The surface this binder covers is mostly a stretch of beta sheet and its bordering loops, with aromatic and aliphatic side chains set among polar and charged ones. It belongs to a LamG domain-containing protein from the DPANN group of archaea, and the sequence here may be just one domain of it.

The target: MQIGVKEQHIEDLTKNTQMNVEEGSITFWIDVNKVKYNDNQATILLNWGNKDGSLFIVKDSDNKLKFFHVYYGFGRTDAEIDVRDLSSGEKHMVAVTWSVPKKEINLYIDGGKRKVKSLIKY

The starting design, a 65-residue minibinder: MKEYEFSDDFIRVRVIEEDGEIQALTLQFLDPDDPDKVDYEVKQEVELPEGMTVEEFAKSFVRPQ

Every structure and binding effect below is a computed prediction, and none is an experimental result. Each round alters the running best, which at first is the starting design.

Q: Binder Phe57, on the helix, rests against target Tyr72. Does Phe57Asp favour binding or disfavour it?

A: It is predicted to disfavour it. The variant has no reliably modelled position on the target, so its contacts are unknown. A small, charged aspartate is probably a poor substitute for a ring beside a tyrosine.

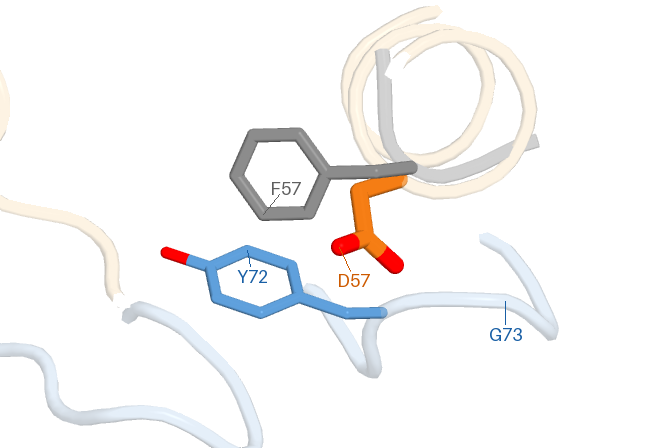
Phe57Asp near target Tyr72 and Gly73, with the old side chain in gray, the new one in orange and target residues in blue. Here and below, any dashes link polar atoms that lie close in one sampled model; some don't hold up in repeat predictions, and the text doesn't count them.

Q: Binder Pro32, in a loop, touches target Asp62. Phe61, on the binder's helix, nestles among target Phe56, Val70 and Tyr72, and its backbone hydrogen-bonds to Arg76. Claim: Pro32Arg + Phe61Tyr binds better than the running best. Agree or disagree?

A: Disagree; it is predicted to bind worse, and its placement is uncertain. A hydroxyl may fit badly among those hydrophobic neighbours, or the loop may miss its rigid proline. This round cannot separate the two.

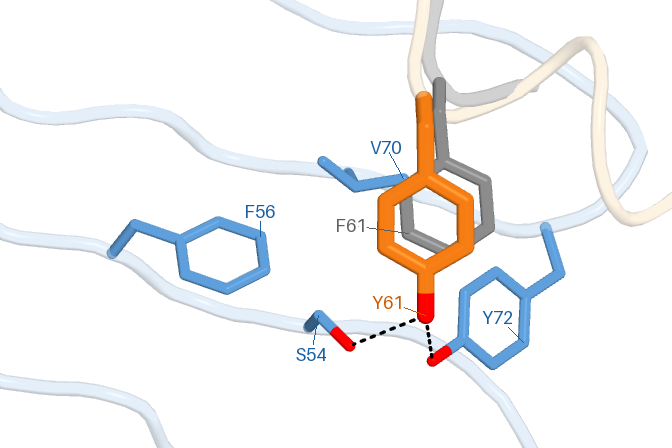
Phe61Tyr with target Ser54, Phe56, Val70 and Tyr72.

Q: Binder Ile11, on the second strand, lies against target Phe68 and Arg76, while Leu30, on the third, grazes target Asp60. Can I order Ile11Thr + Leu30Met without worrying about losing binding?

A: No, predicted binding drops, and no convincing complex emerges. Losing hydrophobic bulk beside Phe68 is a plausible cause, though the methionine could contribute.

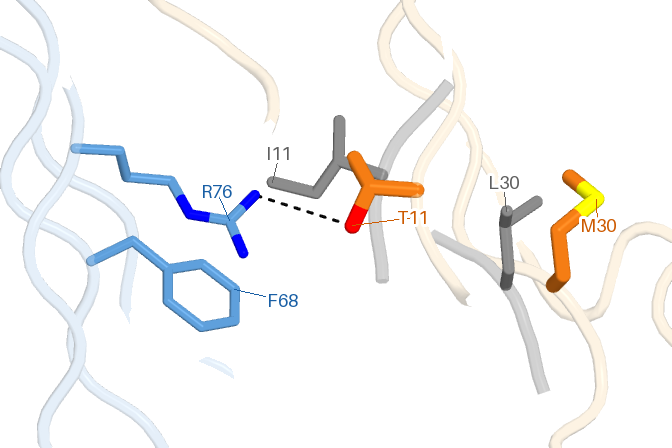
Ile11Thr + Leu30Met with target Phe68 and Arg76.

Q: Binder Glu45 sits in a loop with no lasting target contact. Does the Glu45His variant still hold onto the target as well as before?

A: Yes, about as well in the prediction. The histidine only brushes target Thr14, apparently too lightly to matter, and the change is not kept.

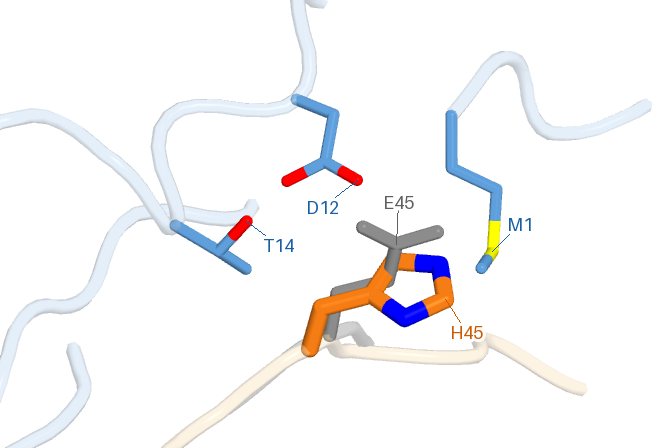
Glu45His with target Met1, Asp12 and Thr14.

Q: Binder Ile16, on the second strand, lacks a steady target partner, as does Glu45. Does Ile16Lys + Glu45Arg favour binding or disfavour it?

A: Neither, the prediction suggests. Neither new side chain engages the target, which may be why the added positive charge matters so little. Binder Phe61 loses touch with target Phe56 at no evident net cost. The running best stands.

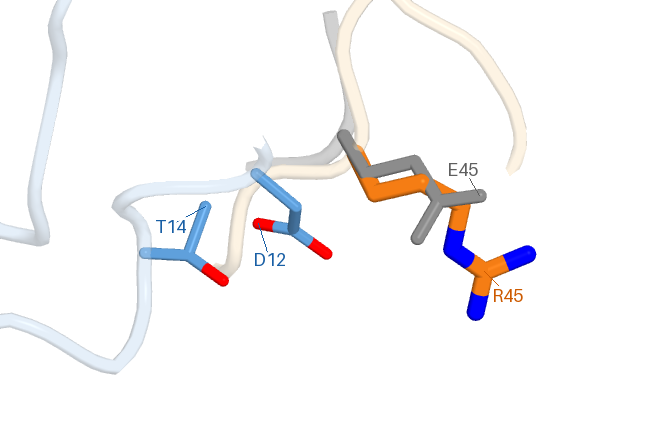
Glu45Arg with target Asp12 and Thr14.

Q: In the binder's loops, Gln44 hydrogen-bonds to target Asn47 and Ser54 and leans on Phe56, while Pro64 has no regular contact. Claim: Gln44Glu + Pro64Lys is a better binder than the running best. Agree or disagree?

A: Disagree; modelled binding is worse, with no dependable bound arrangement. Glutamate has glutamine's shape, but its side chain is charged and cannot donate a hydrogen bond. That could explain the loss, although the lysine cannot be ruled out.

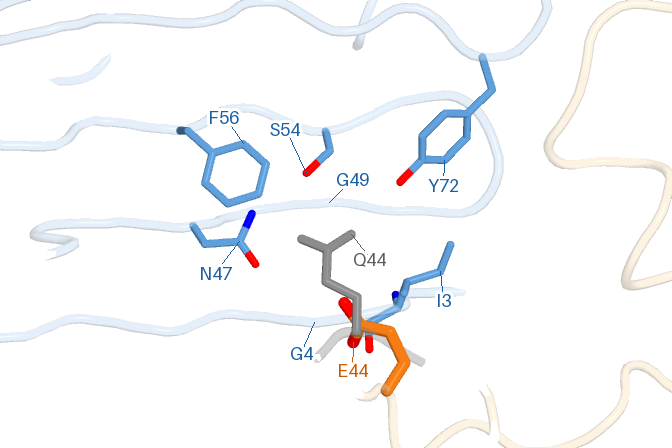
Gln44Glu with target residues including Asn47, Ser54 and Phe56.

Q: Binder Phe61 sets its ring among target Phe56, Val70 and Tyr72. Can I order Phe61Glu without putting binding at risk?

A: No, binding is expected to fall, and the variant cannot be placed with confidence. This hydrophobic patch probably resists polar groups, which would also fit the earlier variant carrying tyrosine here.

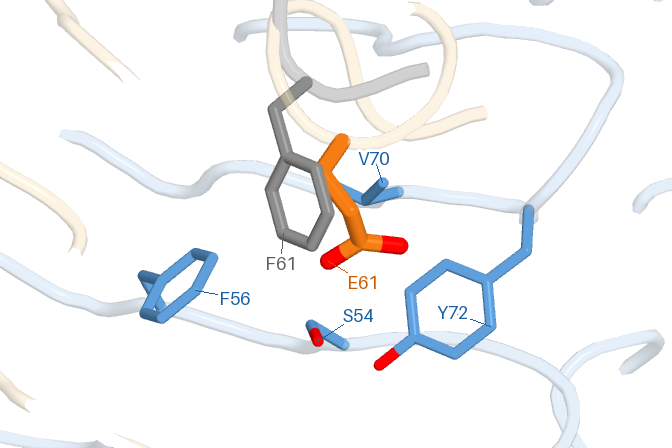
Phe61Glu, laid onto the earlier design's pose, with target Ser54, Phe56, Val70 and Tyr72.

Q: Binder Val42, on the fourth strand, touches target Asn47. Does the Val42Thr variant hold on as well as before?

A: Yes, its predicted hold is about the same. Threonine, close to valine in size, forms a hydrogen bond to Asn47. That bond may only repay the cost of taking the hydroxyl out of water. Valine stays.

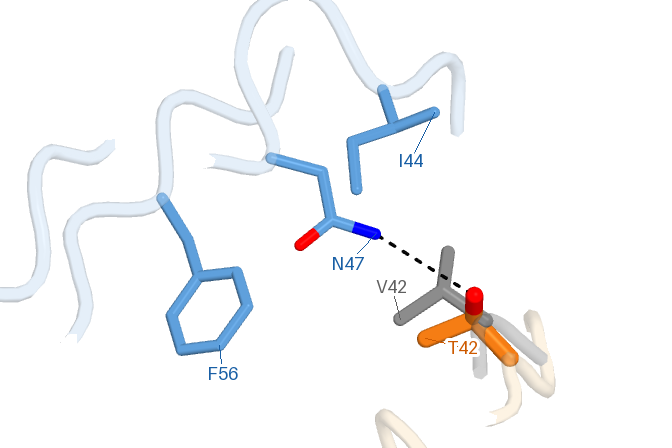
Val42Thr with target Ile44, Asn47 and Phe56.

Q: Binder Asp8, in a loop, makes a salt bridge with target Arg76, and Tyr40, on the fourth strand, lies on target Ile44. Does Asp8Glu + Tyr40Phe favour binding or disfavour it?

A: It disfavours it in the prediction, leaving no trustworthy complex to inspect. Both changes are conservative, yet a longer acid could misalign the salt bridge, or the tyrosine hydroxyl could matter in a way the contacts don't show.

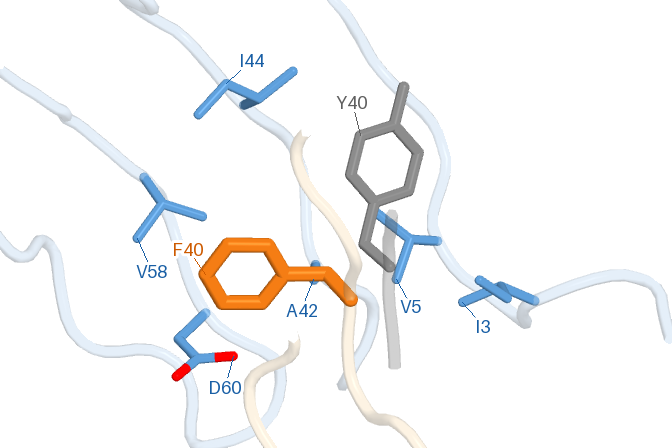
Tyr40Phe with target residues including Ala42, Ile44, Val58 and Asp60.

Q: Binder Val42 still sits against target Asn47. Claim: the Val42Leu variant is a better binder than the running best. Agree or disagree?

A: Agree, it is predicted to bind better. Leucine keeps the Asn47 contact and reaches target Phe56, while binder Gln44 lets go of target Ser54 and Phe56. Since valine-sized threonine makes little difference, the extra hydrophobic reach is the likely benefit. This becomes the running best.

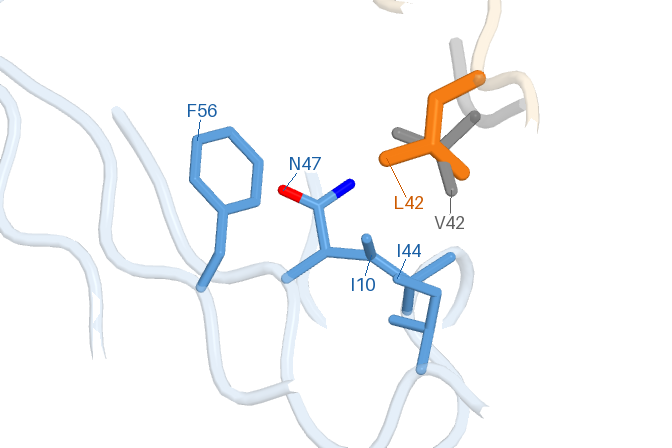
Val42Leu with target Ile10, Ile44, Asn47 and Phe56.

Q: Binder Tyr40 covers target Ile44, and binder Val62, in the tail after the helix, skims target Arg76. Can I order Tyr40Glu + Val62Thr without worrying about losing binding?

A: No, predicted binding drops sharply, and where the variant sits is unclear. Glutamate would replace a ring with a charge beside Ile44, not far from acidic target Asp60. That seems the likelier problem, but neither change is tested alone.

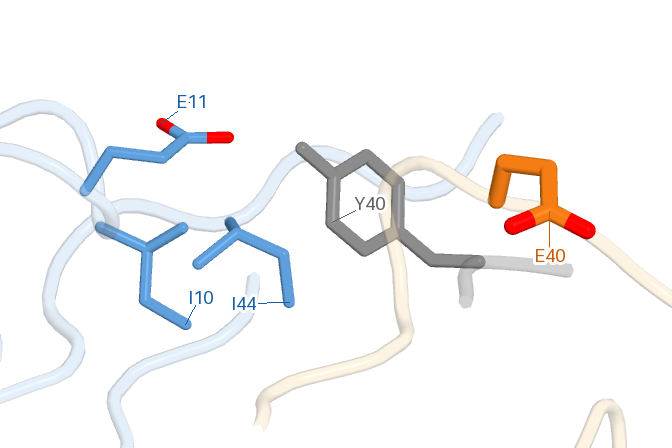
Tyr40Glu, laid onto the earlier design's pose, with target Ile10, Glu11 and Ile44.

Q: Binder Val46, in a loop, has no consistent target contact, and Val62 only just meets target Arg76. Does Val46Phe + Val62Leu still hold onto the target as well as before?

A: Yes, and far better in the prediction. Phe46 reaches target Leu13 and Tyr72, and the backbone of Leu62 hydrogen-bonds to that of Arg76. Elsewhere, binder Phe10 picks up target Asp78, and binder Asp39 shifts its packing from target Ala42 to Ser61. Both the added ring and the backbone pairing plausibly help, in unknown shares. The two changes are carried forward.

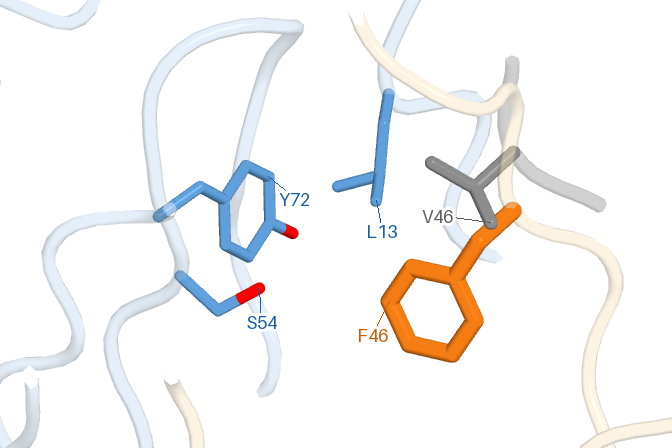
Val46Phe with target Leu13, Ser54 and Tyr72.

Q: In the running best, binder Gln44 hydrogen-bonds to target Asn47. Does Gln44Glu alone favour binding or disfavour it?

A: It strongly disfavours predicted binding. Glutamate still hydrogen-bonds to Asn47, so the contacts don't explain the drop. The cost of partly burying an unpaired charge is one possibility, and it fits both rounds with this change.

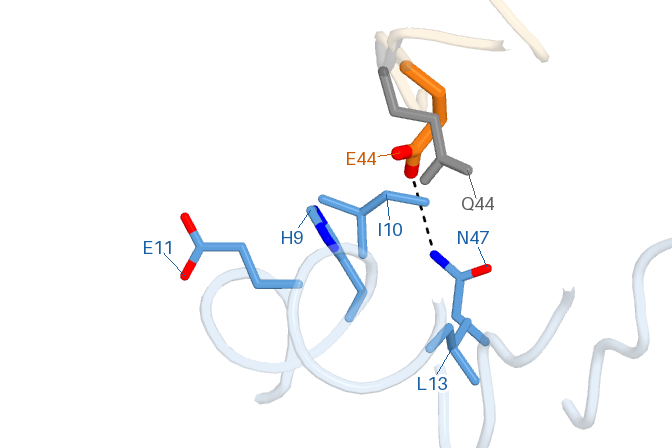
Gln44Glu with target His9, Ile10, Glu11, Leu13 and Asn47.

Q: Binder Phe10, in a loop, presses on target Phe68 and Asp78, while binder Ile16 has no stable contact. Claim: Phe10Leu + Ile16Thr binds better than the running best. Agree or disagree?

A: Agree, modelled binding is far better, and both changes are kept. Leu10 has the same partners as the ring it replaces, Thr16 stays unengaged, and binder Ile11 regains its contact with target Phe68. A smaller neighbour may let Ile11 settle in, but the contacts hardly account for so large a gain, and neither change can take sole credit.

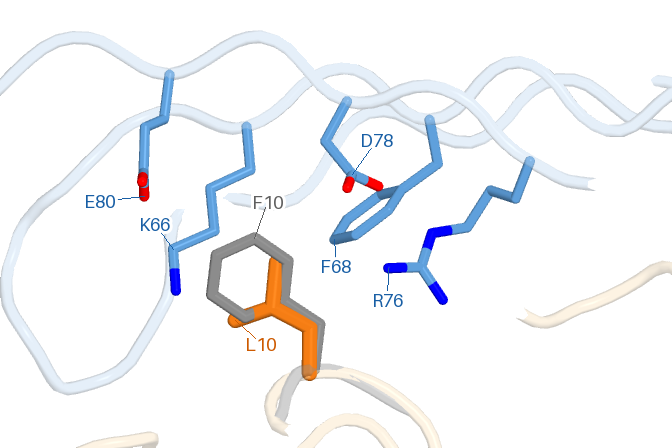
Phe10Leu with target Lys66, Phe68, Arg76, Asp78 and Glu80.

Q: Binder Pro49, in a loop, lies against target Tyr72. Can I order Pro49Gln and expect to keep binding intact?

A: No, binding is predicted to weaken. Glutamine hydrogen-bonds to target Asp52 and the backbone of Lys51, but the Tyr72 contact goes, and binder Met52 parts from target Gly73. The new bonds, which compete with water, probably don't make up for proline's packing and stiffness.

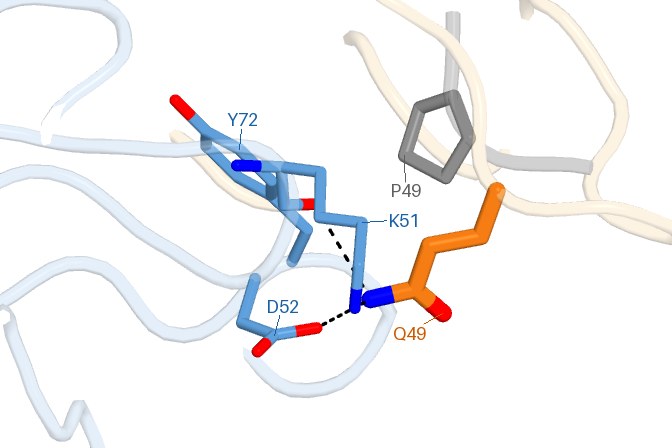
Pro49Gln with target Lys51, Asp52 and Tyr72.

Q: On the binder's third strand, Leu27 touches target Phe56, and Phe29 spans target Phe56, Val58 and Phe68. Does Leu27Tyr + Phe29Ala hold on as well as before?

A: No, its predicted hold is much weaker. Tyr27 hydrogen-bonds to target Arg76, Ala29 makes no lasting contact, and the binder shifts. Its Tyr40 gains target Ala42, Val58 and Asp60, but its Asp8 loses the salt bridge and its Leu10 leaves target Phe68 and Asp78. Removing the ring probably hollows out the interface, though the bulkier tyrosine may also push the binder aside.

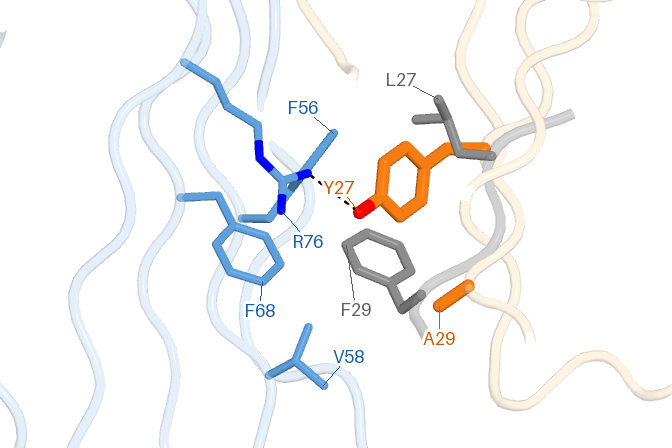
Leu27Tyr + Phe29Ala with target Phe56, Val58, Phe68 and Arg76.

The best design overall carries Phe10Leu + Ile16Thr + Val42Leu + Val46Phe + Val62Leu. It is predicted to bind far better than the start, with a confidently modelled interface.

Its sequence: MKEYEFSDDLIRVRVTEEDGEIQALTLQFLDPDDPDKVDYELKQEFELPEGMTVEEFAKSFLRPQ

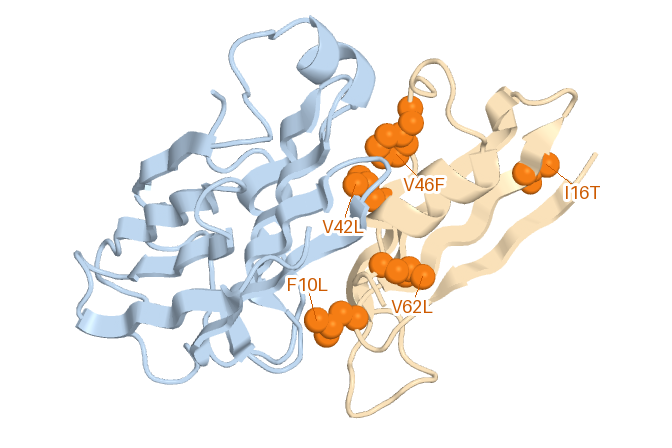
The final complex, with the target in pale blue, the binder in pale orange and side chains that differ from the start as orange spheres.

Against this target, the predictions favour hydrophobic cover for its Phe56, Phe68 and Tyr72. Binder Leu27, Phe29, Leu42 and Phe61 meet Phe56, with leucine preferred to valine or threonine at position 42. Binder Leu10, Ile11 and Phe29 cover Phe68, while binder Phe46, Pro49, Met52, Phe57, Ser60 and Phe61 gather around Tyr72.

Around that core, the favoured design keeps a neutral Gln44 facing target Asn47, an aromatic Tyr40 on target Ile44, and both an Asp8 salt bridge and backbone hydrogen bonds to target Arg76. Binder positions 16 and 45 appear tolerant of the substitutions tried.

The predictions argue against acids at binder positions 44, 57 and 61. Less directly, since the evidence comes from paired changes, they also argue against an acid at 40 and against shrinking Ile11 or Phe29. Avoid trading packing for side-chain hydrogen bonds, an exchange that at best breaks even in these models.